# Side-chain replacements in a minibinder against a Listeria MarR family regulator

The site on this Listeria MarR family transcriptional regulator mixes aromatic and aliphatic patches with charged side chains and an extended loop. A binder must cover the nonpolar surface without leaving nearby polar groups deprived of both water and partners.

Target sequence: MTLNDKIIFYLIENPKATNSDIANFCEIQENHAKVTISKLKSRGHIEISGQGASRTITVLKEPTVKLDKKERYNRQLDFLEEIMFSDVDPKYRLEASSQHIRLLNKL

Starting minibinder, 77 residues: SMRLARQALATLEAARAGEITASLALFRMERIQSKMKADPGVSSKERMTAANLWFEFDKLFFKLEDEEDRRERGENQ

Predicted starting complex, target first:
């Protein structure tokens, strides 16, 4: 997922996000977020209304993201592994291990 | 107490209803799981609930991708 796509999806969820909010979410510098917002506006991907605390960003063009199946599944495997190796009820550890095997068989 | 798992269910239901795109639904699901990873207060029950909902979403996502691929190839029968 590109930085531009990540920012657009975040703005769909958070139309009143500040440049600082966007920068923190994307783990980038605030000036980088500001420049990216300006580019997205000039390219017609977003529209900005209001200013300061009343600023609202409307997404005009939602990106289509085709995630690599392998990348998506590997992220889910990592999520399951945290449950499998945690110090919790064996019932949940066993269930997580079962789903982990199931997911590996789909790769 | 099951706040993140309910958000995952709401995401799945919205995608099933066609209210959000598959791409937006995927973004939401990944963000929910990231929040669970970052919060040690989220129970293993809630984490497993979200993991099971992810498999339901994966079934839906695969079906939608397959239908789009068939349309692009002109295959309807």
């Amino acid at each position: 997922m590109t930085l531009n796509d990540k920012i657009i999806f975040y703005l769909i969820e958070n139309p009143k996000a500040t440049n600082s909010d966007i920068a923190n979410f994307c783990e980038i510098q605030e000036n980088h977020a500001k420049v990216t917002i300006s580019k997205l506006k000039s390219r017609g991907h977003i529209e900005i209304s209001g200013q300061g605390a009343s600023r609202t960003i409307t997404v005009l063009k939602e990106p289509t993201v085709k995630l690599d199946k392998k990348e998506r599944y590997n992220r889910q495997l990592d999520f399951l592994e945290e449950i499998m190796f945690s110090d919790v009820d064996p019932k949940y550890r066993l269930e997580a291990s079962s789903q982990h095997i199931r997911l590996l068989n789909k790769l | 107490s099951m706040r993140l798992a309910r958000q995952a269910l709401a995401t799945l239901e919205a995608a099933r209803a066609g209210e959000i795109t598959a791409s937006l639904a995927l973004f939401r699901m990944e963000r929910i799981q990231s929040k669970m990873k970052a919060d040690p207060g989220v129970s293993s029950k809630e984490r497993m609930t979200a993991a099971n909902l992810w498999f339901e979403f994966d079934k839906l996502f695969f079906k939608l991708e397959d239908e789009e691929d068939r349309r692009e190839r002109g295959e309807n029968q």

All structures and binding outcomes here are computed, and none has been checked by experiment. Each trial makes replacements in the binder that is the running best, initially the starting design.

## 1. E65Q

Binder Glu65, in helix 3, has no steady target contact. Taken alone, the E65Q variant is predicted to bind far more tightly than the start, and it becomes the running best. Gln65 lies against target Lys66 and hydrogen-bonds to the Leu67 backbone. An amide can donate a hydrogen bond where a carboxylate cannot, which may suit this loop.

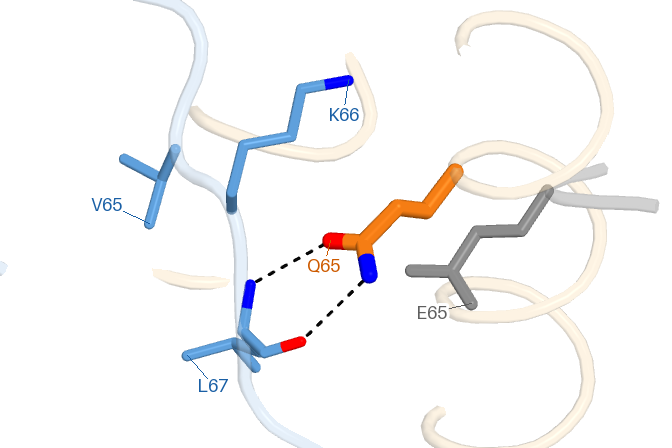
E65Q beside target Val65, Lys66 and Leu67, with the old side chain gray, the new one orange and target residues blue. Each close-up shows one of several predicted models, with close polar atoms joined by dashes; only those that persist from model to model count as bonds in the text.

## 2. K37H+F55D+F62Q

Binder Lys37 meets target Phe79 and Glu82, Phe55 touches Arg102 and Lys106, and Phe62 spans Leu67 through Lys69, Arg72 and Tyr73. These replacements weaken predicted binding and are dropped. His37 hydrogen-bonds to target Glu82, Asp55 makes only glancing contact, and Gln62 retains just Lys69. Lost aromatic packing is a likely cause.

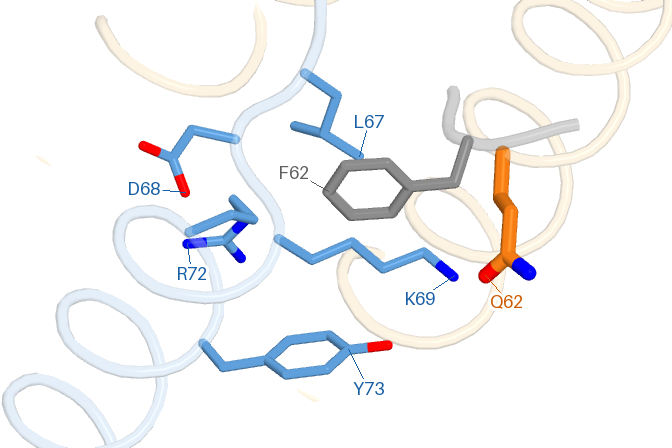
F62Q with target Leu67, Asp68, Lys69, Arg72 and Tyr73.

## 3. M36I

Binder Met36, in helix 2, grazes target Phe79. It would seem that M36I leaves predicted affinity about where it was, so it is not kept. Ile36 sits more fully against that ring, but the neighboring salt bridge to target Glu82 disappears.

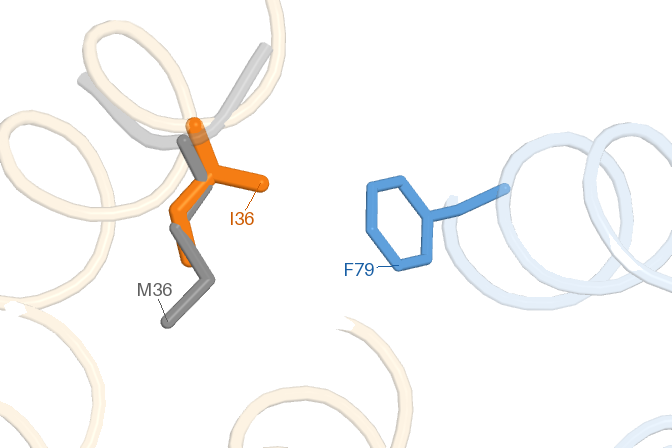
M36I beside target Phe79.

## 4. K37R

Binder Lys37 rests on target Phe79 and pairs with Glu82. With K37R included, the binder is expected to track the running best closely, and lysine stays. Arg37 reproduces both interactions, as is reasonable for another long, positive side chain.

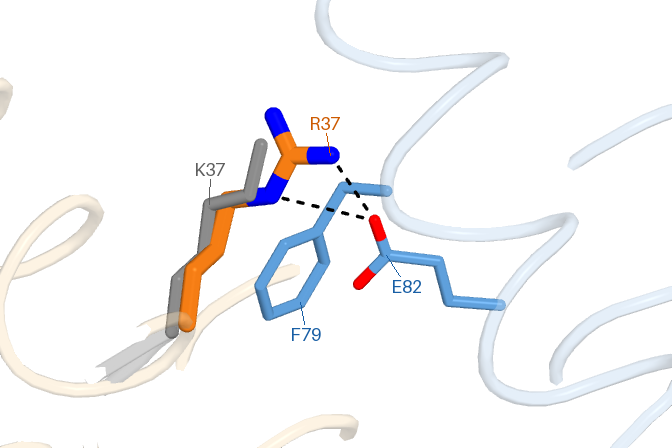
K37R with target Phe79 and Glu82.

## 5. L26K+F27Y+M48F

In binder helix 2, Leu26 touches target Met1, Val65 and Leu67, while Phe27 sits among Met1, Phe9, Tyr10 and Phe25. In helix 3, Met48 reaches a target patch including Leu80, Ile83 and Tyr92. The variant is predicted to bind far less tightly than the running best and is discarded. Lys26 loses target Met1, Tyr27 loses Tyr10, and Phe48 loses Leu80 and Ile83. Added polarity at one patch and a rigid ring at the other may both contribute.

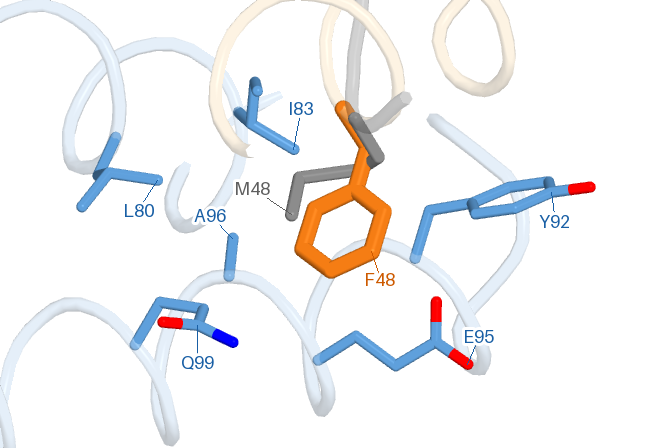
M48F among target Leu80, Ile83, Tyr92, Glu95, Ala96 and Gln99.

## 6. F27D+D58E+F62Y

Binder Phe27 occupies the target's aromatic cluster, Asp58 pairs with target Arg72, and Phe62 covers the junction of loop and helix. The set greatly weakens modelled binding and is dropped. Asp27 loses target Tyr10 and Phe25, Glu58 trades its salt bridge for a hydrogen bond to Tyr73, and Tyr62 keeps only Leu67 and Lys69. A carboxylate in nonpolar surroundings is plausibly costly.

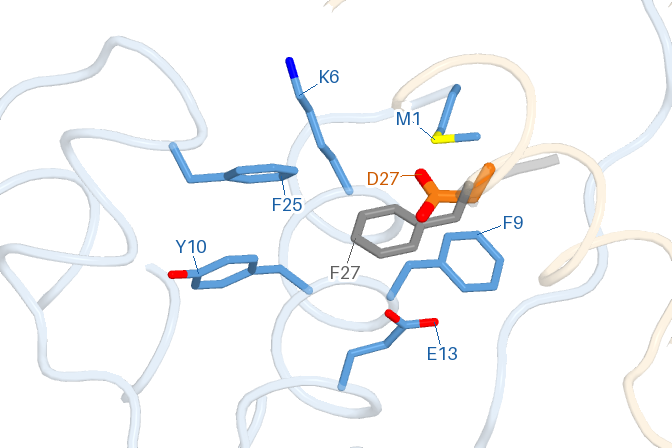
F27D with target Met1, Phe9, Tyr10 and Phe25.

## 7. K37R+S44G+W54F

Binder Lys37 contacts target Phe79 and Glu82, Ser44 lies against Val88 and Tyr92, and Trp54 skims Arg72 and Gln76. Together the replacements appear to leave predicted affinity higher, and all three enter the running best. Arg37 keeps the salt bridge, Gly44 scarcely reaches the target, and Phe54 settles on target Phe79. Since K37R alone changes little, the gain probably involves the smaller residues at 44 or 54.

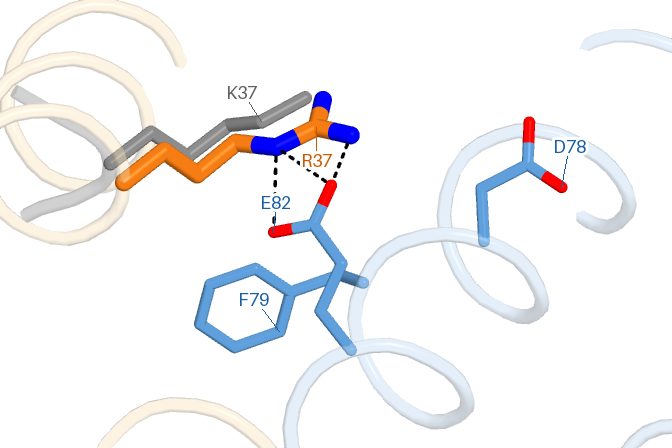
K37R near target Asp78, Phe79 and Glu82.

## 8. S23M+F27I+F62E

Binder Ser23 hydrogen-bonds to the target Val65 backbone, while Phe27 and Phe62 cover the patches around target Phe9 and Leu67. With this set, the binder is expected to fall far short of the running best, which stands. Met23 adds packing but forfeits the hydrogen bond, Ile27 exchanges target Tyr10 for Lys6, and Glu62 only pairs with Arg72. That salt bridge seems a poor substitute for broad packing, though any of the three could be responsible.

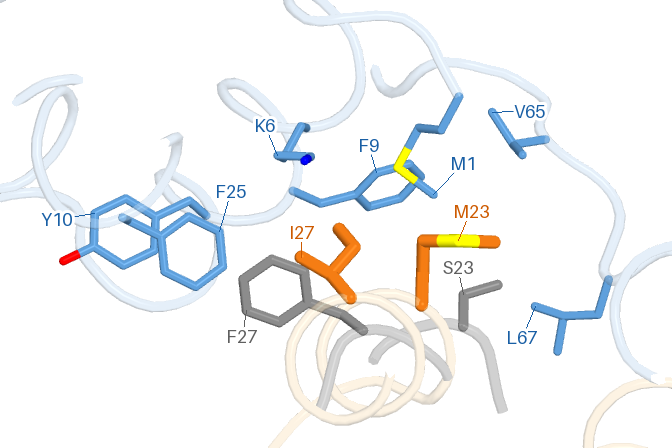
S23M+F27I with target Met1, Phe9, Tyr10, Phe25, Val65 and Leu67.

## 9. M36L+F61A+D69Y

Binder Met36 touches target Phe79, Phe61 touches Leu67, and Asp69 pairs with Lys66. As modelled, the variant may well bind as tightly as the running best, and it is not adopted. Leu36 keeps its contact, Ala61 nearly loses its own, and Tyr69 finds no lasting partner. The ring at 61 and the charge at 69 appear dispensable, unless other changes compensate.

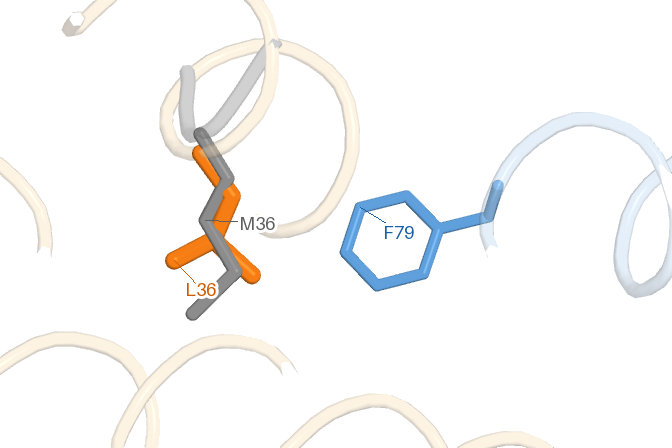
M36L beside target Phe79.

## 10. L26F+F27L+R28K

Binder Leu26 contacts target Met1, Val65 and Leu67, Phe27 fills the aromatic cluster, and Arg28 pairs with target Glu13. The combination weakens computed binding and is set aside. Lys28 preserves the salt bridge, but Phe26 leaves target Met1 for Arg72, and Leu27 loses Tyr10 and Phe25. Poorer coverage of the cluster is the likelier explanation.

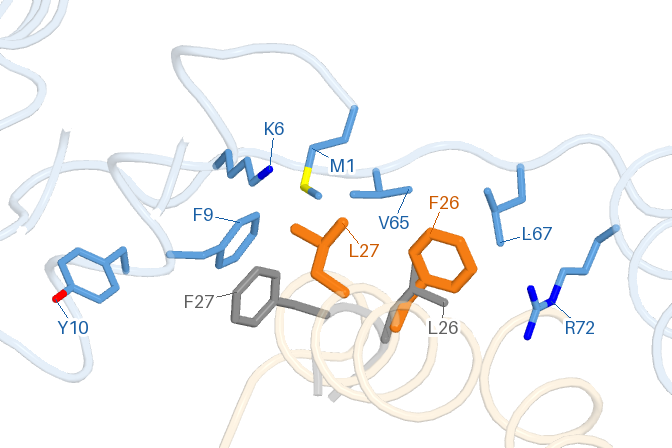
L26F+F27L with target Met1, Phe9, Tyr10, Val65, Leu67 and Arg72.

## 11. L26V+M36I+F55L

Binder Leu26 touches target Met1, Val65 and Leu67, Met36 touches Phe79, and Phe55 lies on Leu103 and Lys106. It would seem that the set raises predicted affinity, and this variant becomes the running best. Val26 retains target Met1 and Leu67, Ile36 retains Phe79, and Leu55 meets Gln76, Gln99 and Leu103. M36I is neutral in trial 3, so a better fit of the smaller nonpolar residues at 26 or 55 may account for the gain.

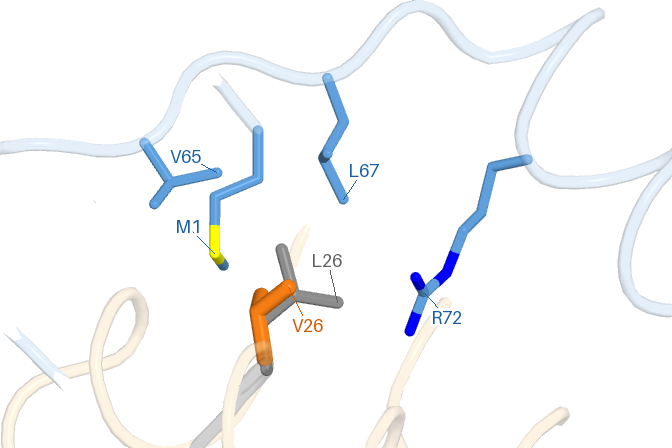
L26V with target Met1, Val65, Leu67 and Arg72.

## 12. F61Y

Binder Phe61 leans on target Leu67. With F61Y included, the binder is predicted to match the running best closely, and phenylalanine stays. Tyr61 hydrogen-bonds to the backbone of target Val65 and Leu67, while binder Gln65 loses its bond to Leu67. Gain and loss may cancel.

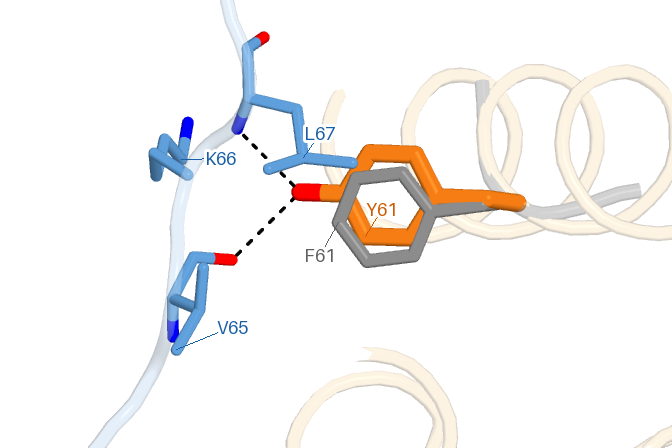
F61Y beside target Val65, Lys66 and Leu67.

## 13. F27K+K45H+F61M

Binder Phe27 contacts the aromatic cluster and target Glu13, Lys45 rests on Tyr92, and Phe61 on Leu67. The variant is computed to bind far less tightly than the running best and is discarded. His45 and Met61 keep the same partners, whereas Lys27 holds only target Met1 and Phe9. This points to the exchange of a ring for a charge at 27, without isolating it.

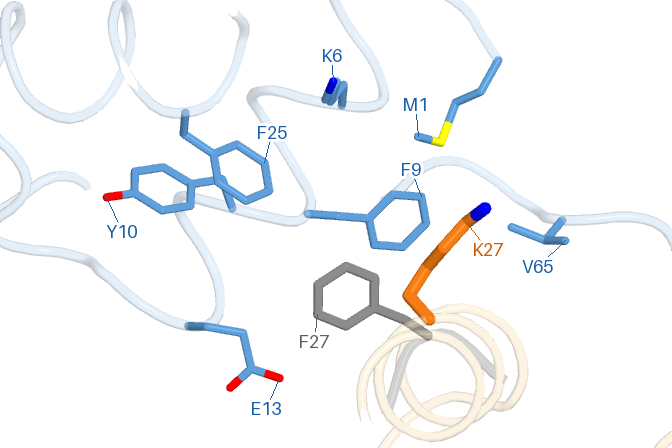
F27K with target Met1, Phe9, Tyr10, Glu13 and Phe25.

## 14. R37K

Binder Arg37 lies along target Phe79 and pairs with Glu82. R37K leaves predicted binding essentially as is, and arginine remains. Lys37 makes the same contacts, consistent with trial 4.

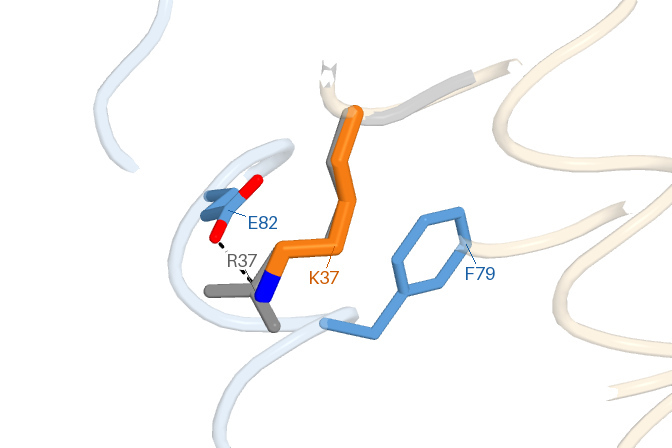
R37K with target Phe79 and Glu82.

## 15. R37E

Binder Arg37 again starts against target Phe79 and Glu82. Reversing its charge seems to leave modelled affinity about where it was, and the replacement is not kept. Glu37 still touches target Phe79 and pairs with Arg75 instead. Partners of both signs lie within reach, which probably explains the tolerance.

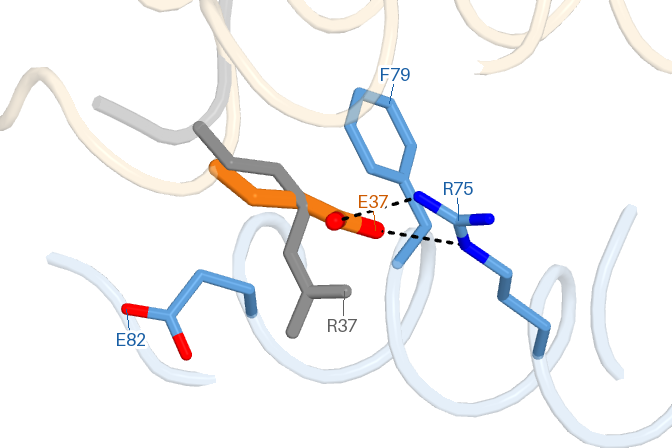
R37E with target Arg75, Phe79 and Glu82.

## 16. G44L

Binder Gly44 only brushes target Val88 and Tyr92. As long as G44L is included, the binder is expected to underperform the running best, so glycine stays. Leu44 reaches target Ile83, Ser86, Val88 and Tyr92, while binder Met48 shifts from target Gln99 to Ile83. The added contacts do not explain the decline, although crowding is possible.

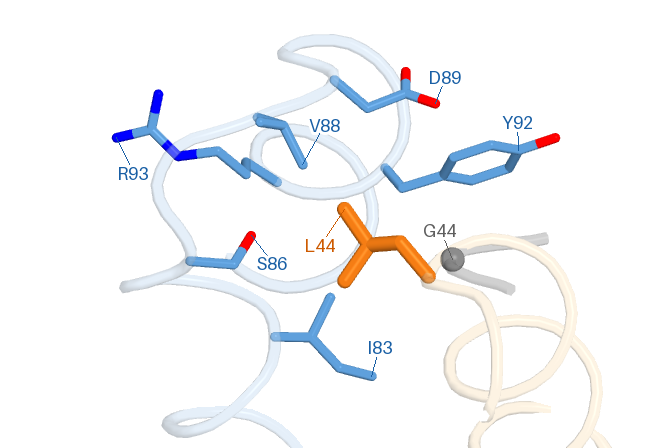
G44L with target Ile83, Ser86, Val88 and Tyr92.

## 17. R47I+D58L+Q65Y

Binder Arg47 touches target Ile83, Asp58 bonds to Arg72 and Gln76, and Gln65 to the Leu67 backbone. The variant is predicted to bind less tightly than the running best and is dropped. Ile47 adds target Phe79, but Leu58 and Tyr65 offer packing alone. The lost salt bridge and hydrogen bonds probably outweigh the extra nonpolar contact.

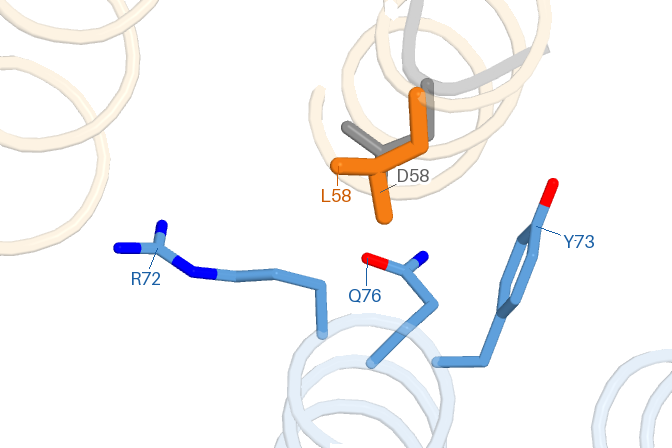
D58L with target Arg72, Tyr73 and Gln76.

## The resulting design and the target's preferences

The best design overall comes from trial 11. It carries L26V+M36I+K37R+S44G+W54F+F55L+E65Q and is predicted to bind far better than the start, with a confidently modelled interface.

Final sequence: SMRLARQALATLEAARAGEITASLAVFRMERIQSKIRADPGVSGKERMTAANLFLEFDKLFFKLQDEEDRRERGENQ

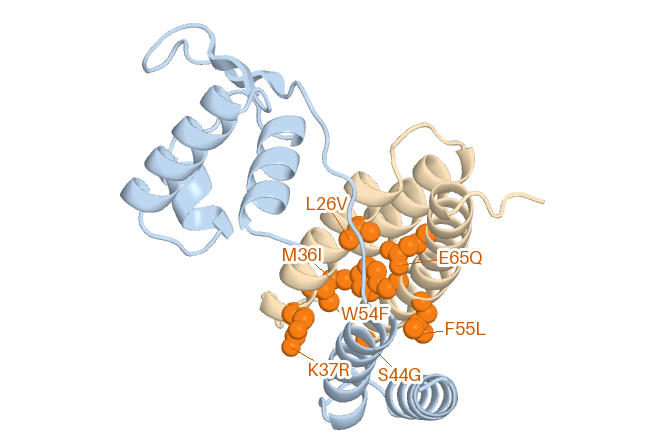
The whole complex, with the target pale blue, the binder pale orange and side chains that differ from the start as orange spheres.

The predictions favor phenylalanine at binder position 27, against target Phe9, Tyr10 and Phe25, and at 62, where the target loop meets a helix. Every variant lacking either ring fares worse, although each also carries other replacements. Glutamine at binder position 65, bonding to the target backbone, gives the only gain traced to a single replacement. Binder Ser23 and Asp58 supply polar bonds that also appear worth keeping.

On the evidence of combined replacements, the predictions also favor moderately sized nonpolar residues in the binder: Val26, Phe54 and Leu55, with flexible Met48 retained. Position 36 accepts several aliphatic residues, 37 takes either charge, and 61 seems tolerant. They disfavor a bulky leucine at 44, charge at 27 or 62, and trading the polar bonds at 23, 58 or 65 for packing alone.